# A nanobody against the tryptophan face of a DUF2188 domain

A tryptophan on a β-strand, with a second on another strand, marked the binding site of this DUF2188 domain-containing protein from Streptosporangiaceae. Loops carrying histidines, a methionine and an aspartate bordered the site, along with an arginine on a helix. All structures and binding effects described here were predicted by computation, and none was measured.

Target: MSFDRHLADIAREFPQWTIWRSDAGRWWATRHHPLSDTQRDAGCAMTIDADDPAALREQLRDQEGRNDGHEGGAGESEGCTGPDSP

Starting nanobody: QVQLQESGGGLVQAGGSLRLSCAASGNTSGIGIMGWYRQAPGKEREFVAGIRGSSTAYADSVKGRFTISRDNAKNTVYLQMNSLKPEDTAVYYCAAIDLGRNDAYWGQGTQVTVSS

Predicted complex (target, then binder):
């Protein structure tokens, strides 16, 4: 399995993150932008890691505040993309 | 607490080279990832290169032209920038990520200006 294809696919899906591998074979993602105080208080991560690309992709979706249309607040963000209005 | 000190920025002609340095001091035992970001006027800060152990990562726009390296004994990371282009003009920031705290430290930035 080509690691470069997995990196390219995830990087394309999450352009605000850099995707890479460590020597131990773990998958890492690092944000392009600093965390704001609001993001830090919400528990957002500057970097994440996972055993495989599917697990990394799921963590990235959680960080980006996936909109899958199920119950919750009316349109408010999941907190880690940094909505700009008070 | 970690302090980052960048150096090596300046004015260079297109096609030229520069080497940036970033020295980390303070309680650096938890720093696992170091890297470089840059910000051009009116643009968002963007990732340039990162290093963790022997593994490196680069933004597509700099692959093949920039090389990140690290001297663990000096807690210093370097960015060798070759074949510089005017679009590389930016303030370059060093970043250090403490993996145990999931926290990033930032330098004050060093200006790189590439003239045509």
């Amino acid at each position: 399995m080509s690691f470069d294809r997995h990196l390219a696919d995830i990087a394309r899906e999450f352009p605000q993150w850099t995707i890479w591998r460590s020597d131990a074979g773990r998958w890492w993602a690092t944000r392009h932008h600093p965390l704001s105080d609001t993001q830090r208080d919400a528990g957002c991560a500057m970097t994440i890691d996972a055993d495989d690309p599917a697990a990394l992709r799921e963590q990235l979706r959680d960080q980006e505040g996936r909109n899958d249309g199920h119950e919750g607040g009316a349109g408010e963000s999941e907190g880690c993309t940094g909505p700009d209005s008070p | 607490q970690v302090q980052l000190q960048e150096s090596g920025g300046g004015l260079v002609q297109a096609g030229g080279s520069l080497r940036l340095s970033c020295a980390a001091s303070g309680n650096t035992s938890g720093i696992g990832i170091m890297g470089w970001y840059r910000q051009a006027p009116g643009k968002e800060r963007e990732f340039v290169a990162g290093i963790r152990g022997s593994s490196t990562a680069y933004a597509d726009s700099v692959k093949g032209r920039f090389t990140i390296s690290r001297d663990n004994a000096k807690n210093t990371v370097y960015l060798q920038m070759n074949s510089l282009k005017p679009e590389d003009t930016a303030v370059y920031y060093c970043a250090a990520i403490d993996l145990g705290r999931n926290d990033a430290y930032w330098g004050q930035g060093t200006q790189v200006t590439v003239s045509s």

Numbering ran sequentially along each chain, without an antibody numbering scheme. Each candidate was built on and compared with the parent, the best design up to that point. All substitutions were in the binder.

At the start, the binder's CDR1 and CDR2 loops covered target W20 and W28, and CDR2 hydrogen-bonded to target D23. CDR3 lay along target A45 to T47 and reached R40, while the framework met the target's R31 to P34 stretch.

## G to L at position 50, L to V at position 99

The candidate outperformed the starting design in silico. G50, in CDR2, had made no lasting contact, whereas leucine reached target W20 and T30, plausibly filling empty space with a nonpolar group. In CDR3, V99 kept leucine's contact with target W28 and added T47. Neither substitution could be credited alone, and both passed into the new parent.

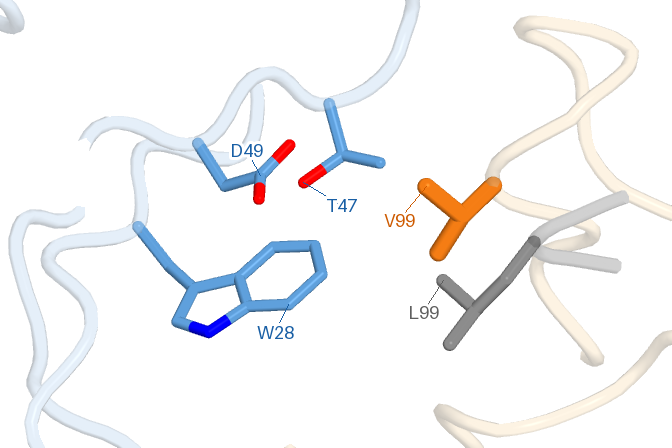
L to V at position 99 near target W28, T47 and D49, with the old side chain gray, the new one orange and target residues blue. Only one of the repeated predictions is pictured each time, with dashes for its possible hydrogen bonds; the text counts only contacts that most of the models share.

## L to F at position 50, S to L at position 54

A large predicted loss followed, and the parent stayed. No reliable pose emerged, leaving the cause uncertain. Phenylalanine added bulk where L50 had met target W20 and T30, and leucine lacked the hydroxyl with which S54, also in CDR2, had bonded to target D23.

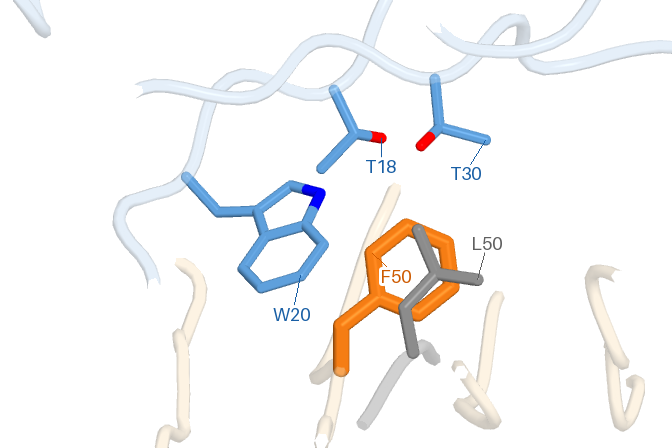
L to F at position 50, with target T18, W20 and T30.

## A to M at position 57, I to D at position 97

The predicted effect was strongly negative, and the complex could not be modelled with confidence. A57 in CDR2 had rested on target W20, and I97 in CDR3 on target M46 and T47. Methionine may have been too long, or aspartate's charge costly to bury beside a nonpolar side chain.

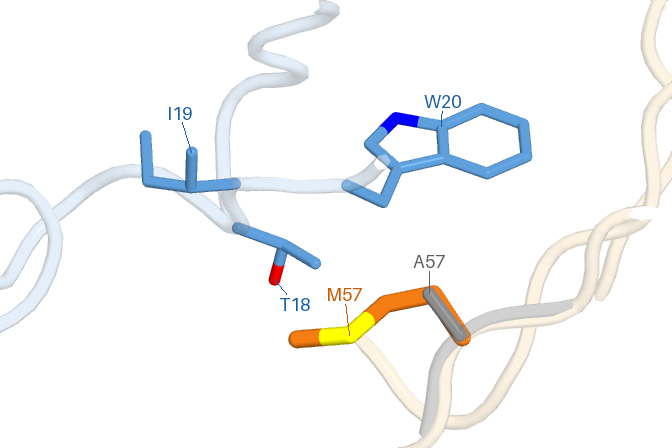
A to M at position 57, laid onto the parent's pose, with target T18, I19 and W20.

## L to F at position 50, N to V at position 102

This candidate underperformed badly in silico and had no dependable pose. In the parent, CDR3's N102 had touched target A45 and paired backbone to backbone with target M46. Branched valine might have disturbed that pairing, although the recurring phenylalanine was also a suspect.

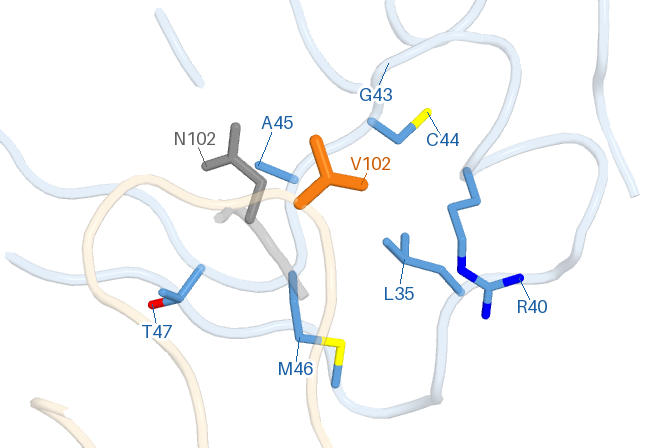
N to V at position 102, with target L35, R40 and G43 to T47.

## L to Y at position 50, I to P at position 51

The result was a predicted loss. Y50 touched target T18 and T30, giving up leucine's contact with W20. Position 51 stayed clear of the target, but proline could have distorted CDR2. The pose shifted, and although new hydrogen bonds formed, binder I33 left target W28 and binder R45 lost its backbone bond to target H33.

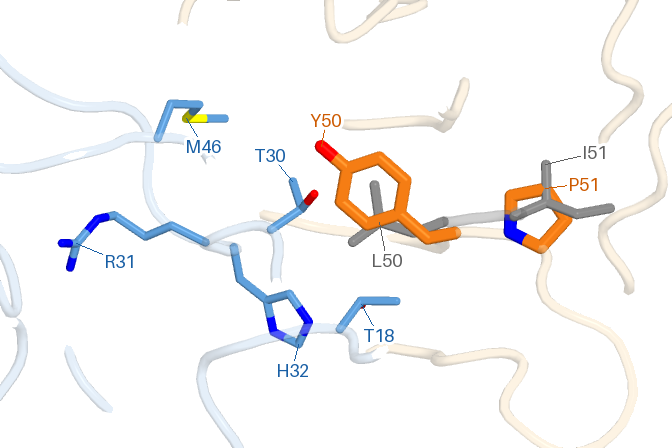
L to Y at position 50 and I to P at position 51, with the parent laid onto the new pose, beside target T18, T30, R31, H32 and M46.

## R to I at position 52, A to S at position 57

The pair underperformed the parent in silico. R52 in CDR2 had spanned target W20 and W28, while isoleucine touched W20 and T18. S57 left W20 to hydrogen-bond with T18, and binder I97 lost target T47. The new polar bond apparently did not repay the lost packing.

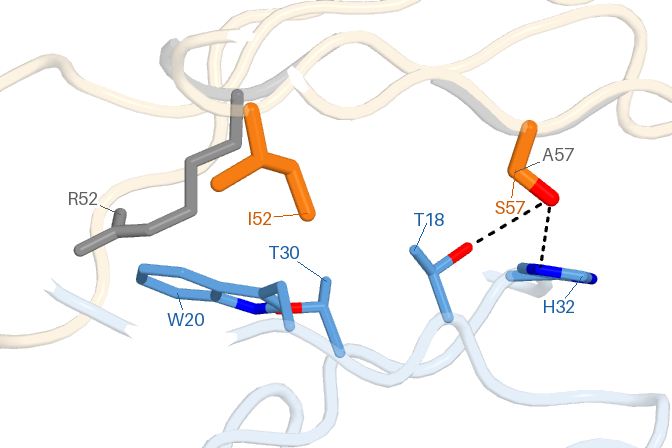
R to I at position 52 and A to S at position 57, with the parent laid onto the new pose, beside target T18, W20, T30 and H32.

## I to D at position 33, D to Y at position 103

The predicted loss was large, with no trustworthy pose to inspect. I33 in CDR1 had lain against target W20 and W28, an unpromising place for a carboxylate. D103 in CDR3 had formed a salt bridge with target R40, which tyrosine could not make. Either change could have been responsible.

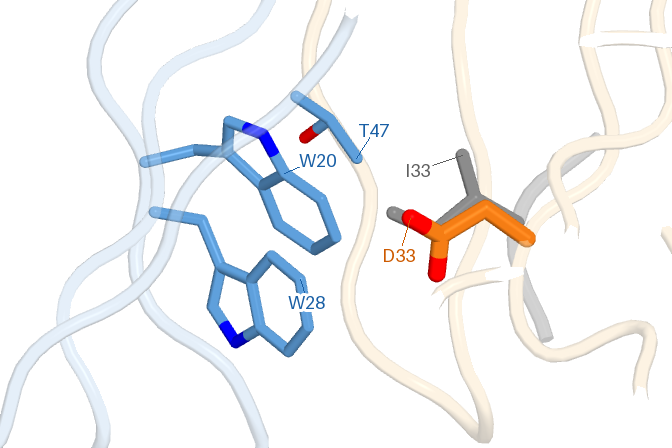
I to D at position 33, with target W20, W28 and T47.

## I to A at position 33, R to E at position 52

Here the predicted effect was negative. Both old side chains had reached target W28 as well as W20, and both replacements lost W28. E52 gained contact with target S22 and a hydrogen bond to the D23 backbone, but binder I97 came away from target M46. Reduced nonpolar coverage was a likely cost.

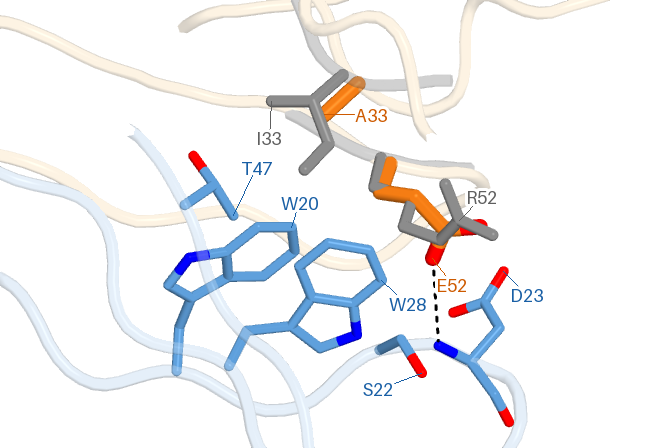
R to E at position 52 and I to A at position 33, with target W20, S22, D23, W28 and T47.

## L to G at position 50, R to I at position 52

The candidate underperformed in silico. Glycine only grazed target W20 and gave up T30, while I52 kept just W28 of arginine's partners. Binder I97 also lost target T47. The result fitted a useful role for L50, though I52 had already appeared in a predicted loss.

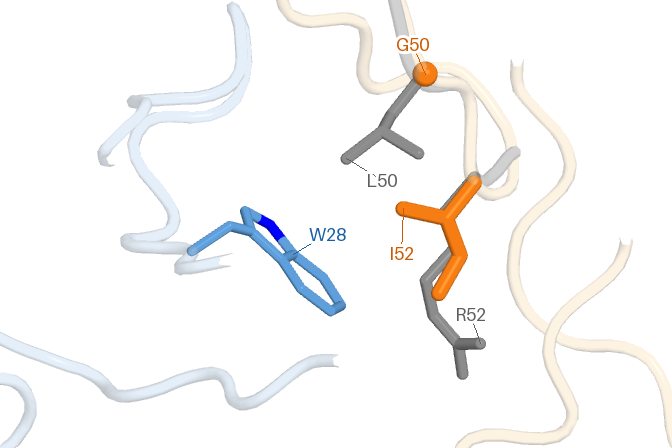
R to I at position 52 and L to G at position 50, with the parent laid onto the new pose, beside target W28.

## T to S at position 56, D to Y at position 103

These substitutions brought a predicted loss. Neither threonine nor serine at CDR2 position 56 engaged the target. Y103 still lay against target R40 but without the salt bridge, suggesting that touching the arginine was no substitute for pairing with its charge.

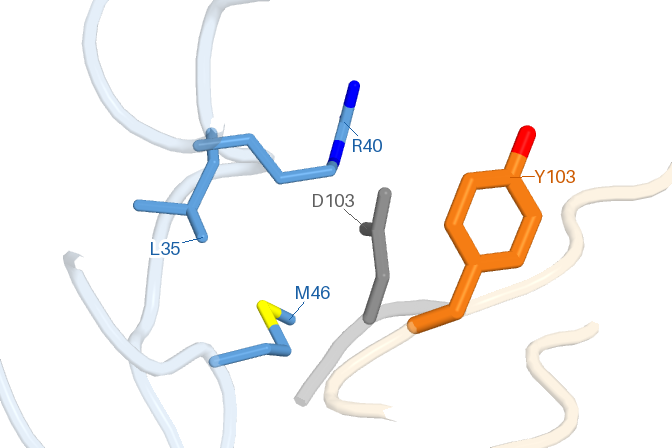
D to Y at position 103, with target L35, R40 and M46.

## I to V at position 97, D to T at position 103

The predicted effect was strongly negative, and the binder's placement was unreliable. Valine shortened the side chain that had covered target M46 and T47, and threonine removed the charge facing target R40. Their separate costs could not be told apart.

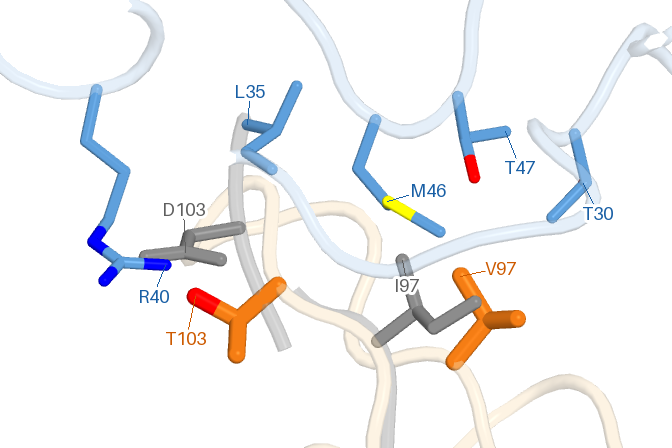
I to V at position 97 and D to T at position 103, with target T30, L35, R40, M46 and T47.

## I to V at position 51, I to Y at position 97

The outcome was a predicted loss. Position 51 remained out of contact. Y97 kept isoleucine's partners, target M46 and T47, and added T30 and a hydrogen bond to the R31 backbone. These richer contacts did not explain the decline.

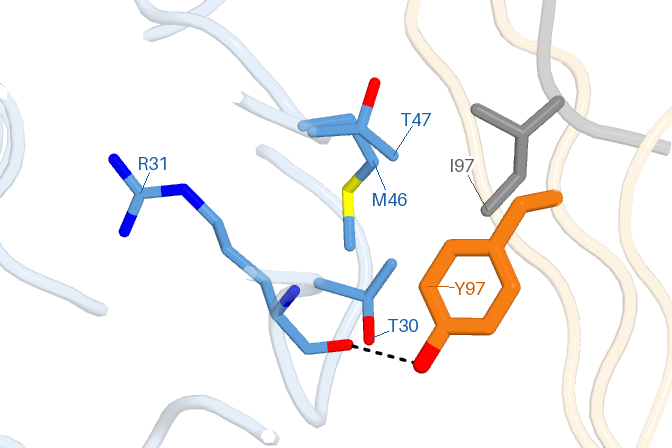
I to Y at position 97, with target T30, R31, M46 and T47.

## L to W at position 50, A to M at position 57

This candidate underperformed by a wide margin in silico and yielded no convincing pose. L50 and A57 had both bordered target W20, so enlarging them together may have crowded its ring.

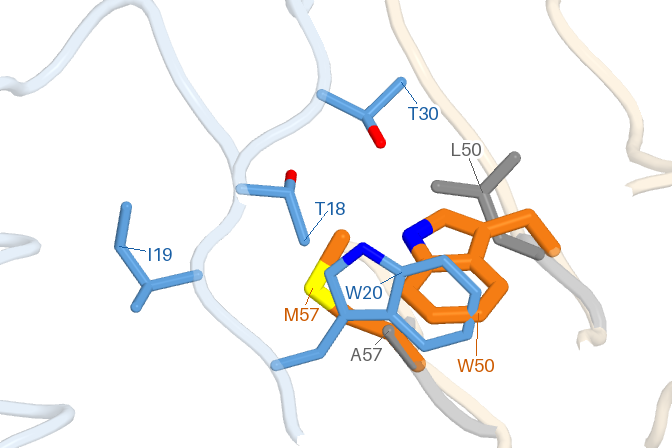
A to M at position 57 and L to W at position 50, laid onto the parent's pose, with target T18, I19, W20 and T30.

## S to E at position 55, N to A at position 102

The predicted effect was negative. S55 in CDR2 had hydrogen-bonded to the backbone of target R21 and D23 and to the D23 side chain. Glutamate lost those bonds and put a like charge beside D23, and binder S54 lost its backbone bond there. A102 left target A45 but kept the backbone pairing with M46, making glutamate the likelier cause.

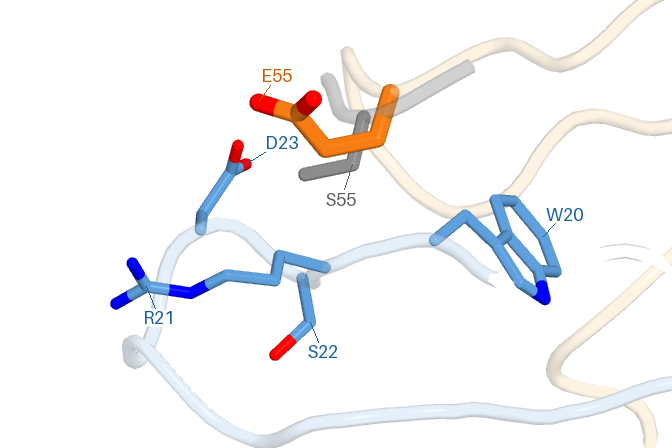
S to E at position 55, with target W20, R21, S22 and D23.

## T to L at position 56, D to N at position 103

A large predicted loss resulted. Position 56 again made no lasting contact. Asparagine, shaped like aspartate but neutral, lost the salt bridge and only brushed target R40. Binder Y37 and I97 also left target M46, and binder F47 lost a backbone bond to target H32. The charge pair may have steadied the wider interface.

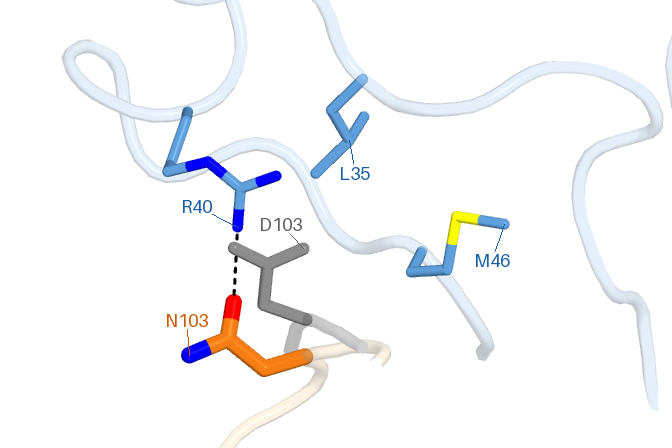
D to N at position 103, with target L35, R40 and M46.

## L to F at position 50, N to F at position 102

The candidate underperformed the parent in silico. F50 retained leucine's contacts with target W20 and T30, and F102 retained asparagine's with target A45 and the M46 backbone. An aromatic ring could therefore fit at position 50, and the contacts left the loss unexplained.

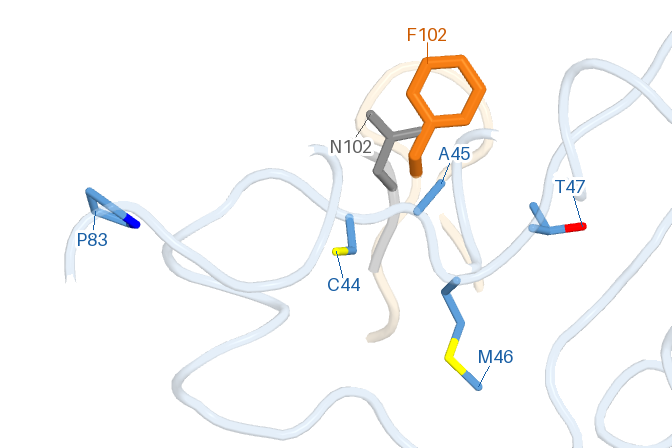
N to F at position 102, with target C44 to T47 and P83.

## G to I at position 100, N to G at position 102

A predicted gain made this candidate the parent. CDR3 position 100 had no lasting target contact before or after. G102 gave up target A45 yet kept the backbone pairing with M46, while binder I33 gained target T47 and binder W106 gained M46. Either substitution may have helped the loop settle.

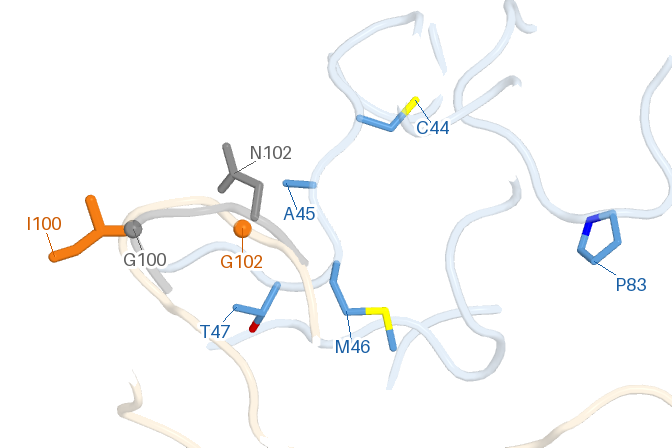
N to G at position 102 and G to I at position 100, with target C44 to T47 and P83.

## R to S at position 52, V to L at position 99

The predicted effect was positive, and both substitutions were carried forward. S52 kept target W20 but dropped arginine's contact with W28, which the restored L99 covered as valine had. Binder S55 now also touched W20. Unlike isoleucine or glutamate, small serine may have let CDR2 nestle closer, though its effect was not isolated.

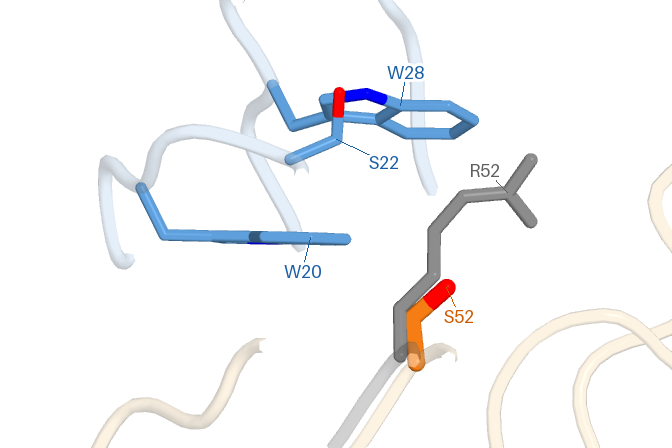
R to S at position 52, with target W20, S22 and W28.

## G to D at position 53, G to N at position 102

The predicted loss was large, and the parent was retained. G53 in CDR2 had only skimmed target D23, and aspartate brought a like charge close to it, while binder S55 lost target S22. N102 regained target A45 and kept its backbone bond to M46. Since earlier parents had tolerated N102, repulsion was the more plausible cause.

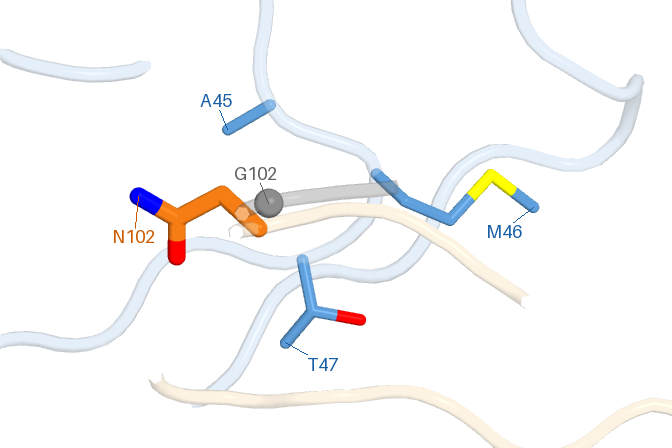
G to N at position 102, with target A45, M46 and T47.

## The final design

The best design differed from the start by G to L at position 50, R to S at position 52, G to I at position 100 and N to G at position 102. It far outperformed the start in silico, although its modelled interface was only moderately confident.

Final nanobody: QVQLQESGGGLVQAGGSLRLSCAASGNTSGIGIMGWYRQAPGKEREFVALISGSSTAYADSVKGRFTISRDNAKNTVYLQMNSLKPEDTAVYYCAAIDLIRGDAYWGQGTQVTVSS

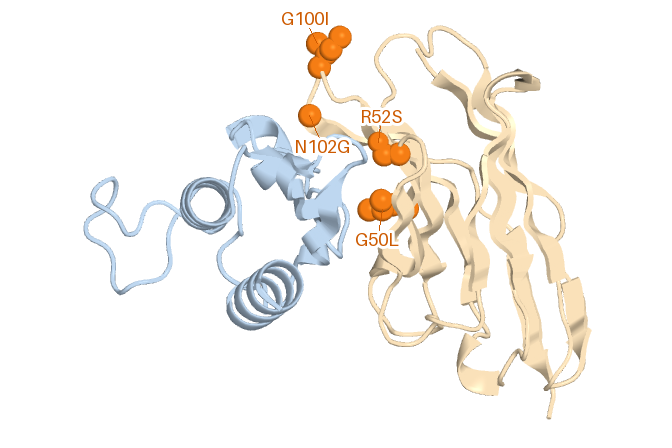
The final complex, with the target pale blue, the binder pale orange and side chains that differ from the start as orange spheres.

## What the predictions favored

Because substitutions came in pairs, each preference was an inference. The predictions favored aliphatic side chains over target W20 and W28: binder I33, L50 and leucine or valine at 99, with small S52 and A57 alongside. Binder I97 covered target M46 and T47, and the framework's Y37, E44, R45, F47 and W106 held the target's R31 to P34 stretch.

At the edges, the predictions favored binder S54 and S55 for hydrogen bonding to target D23, and binder D103 for pairing with target R40. Position 102 bonded to target M46 through its backbone, and glycine sufficed.

The changes to avoid were those that accompanied predicted losses: aromatic rings at binder position 50, methionine at 57, aspartate at 33 or 97, acidic side chains at 53 or 55 near target D23, and removal of the negative charge at 103.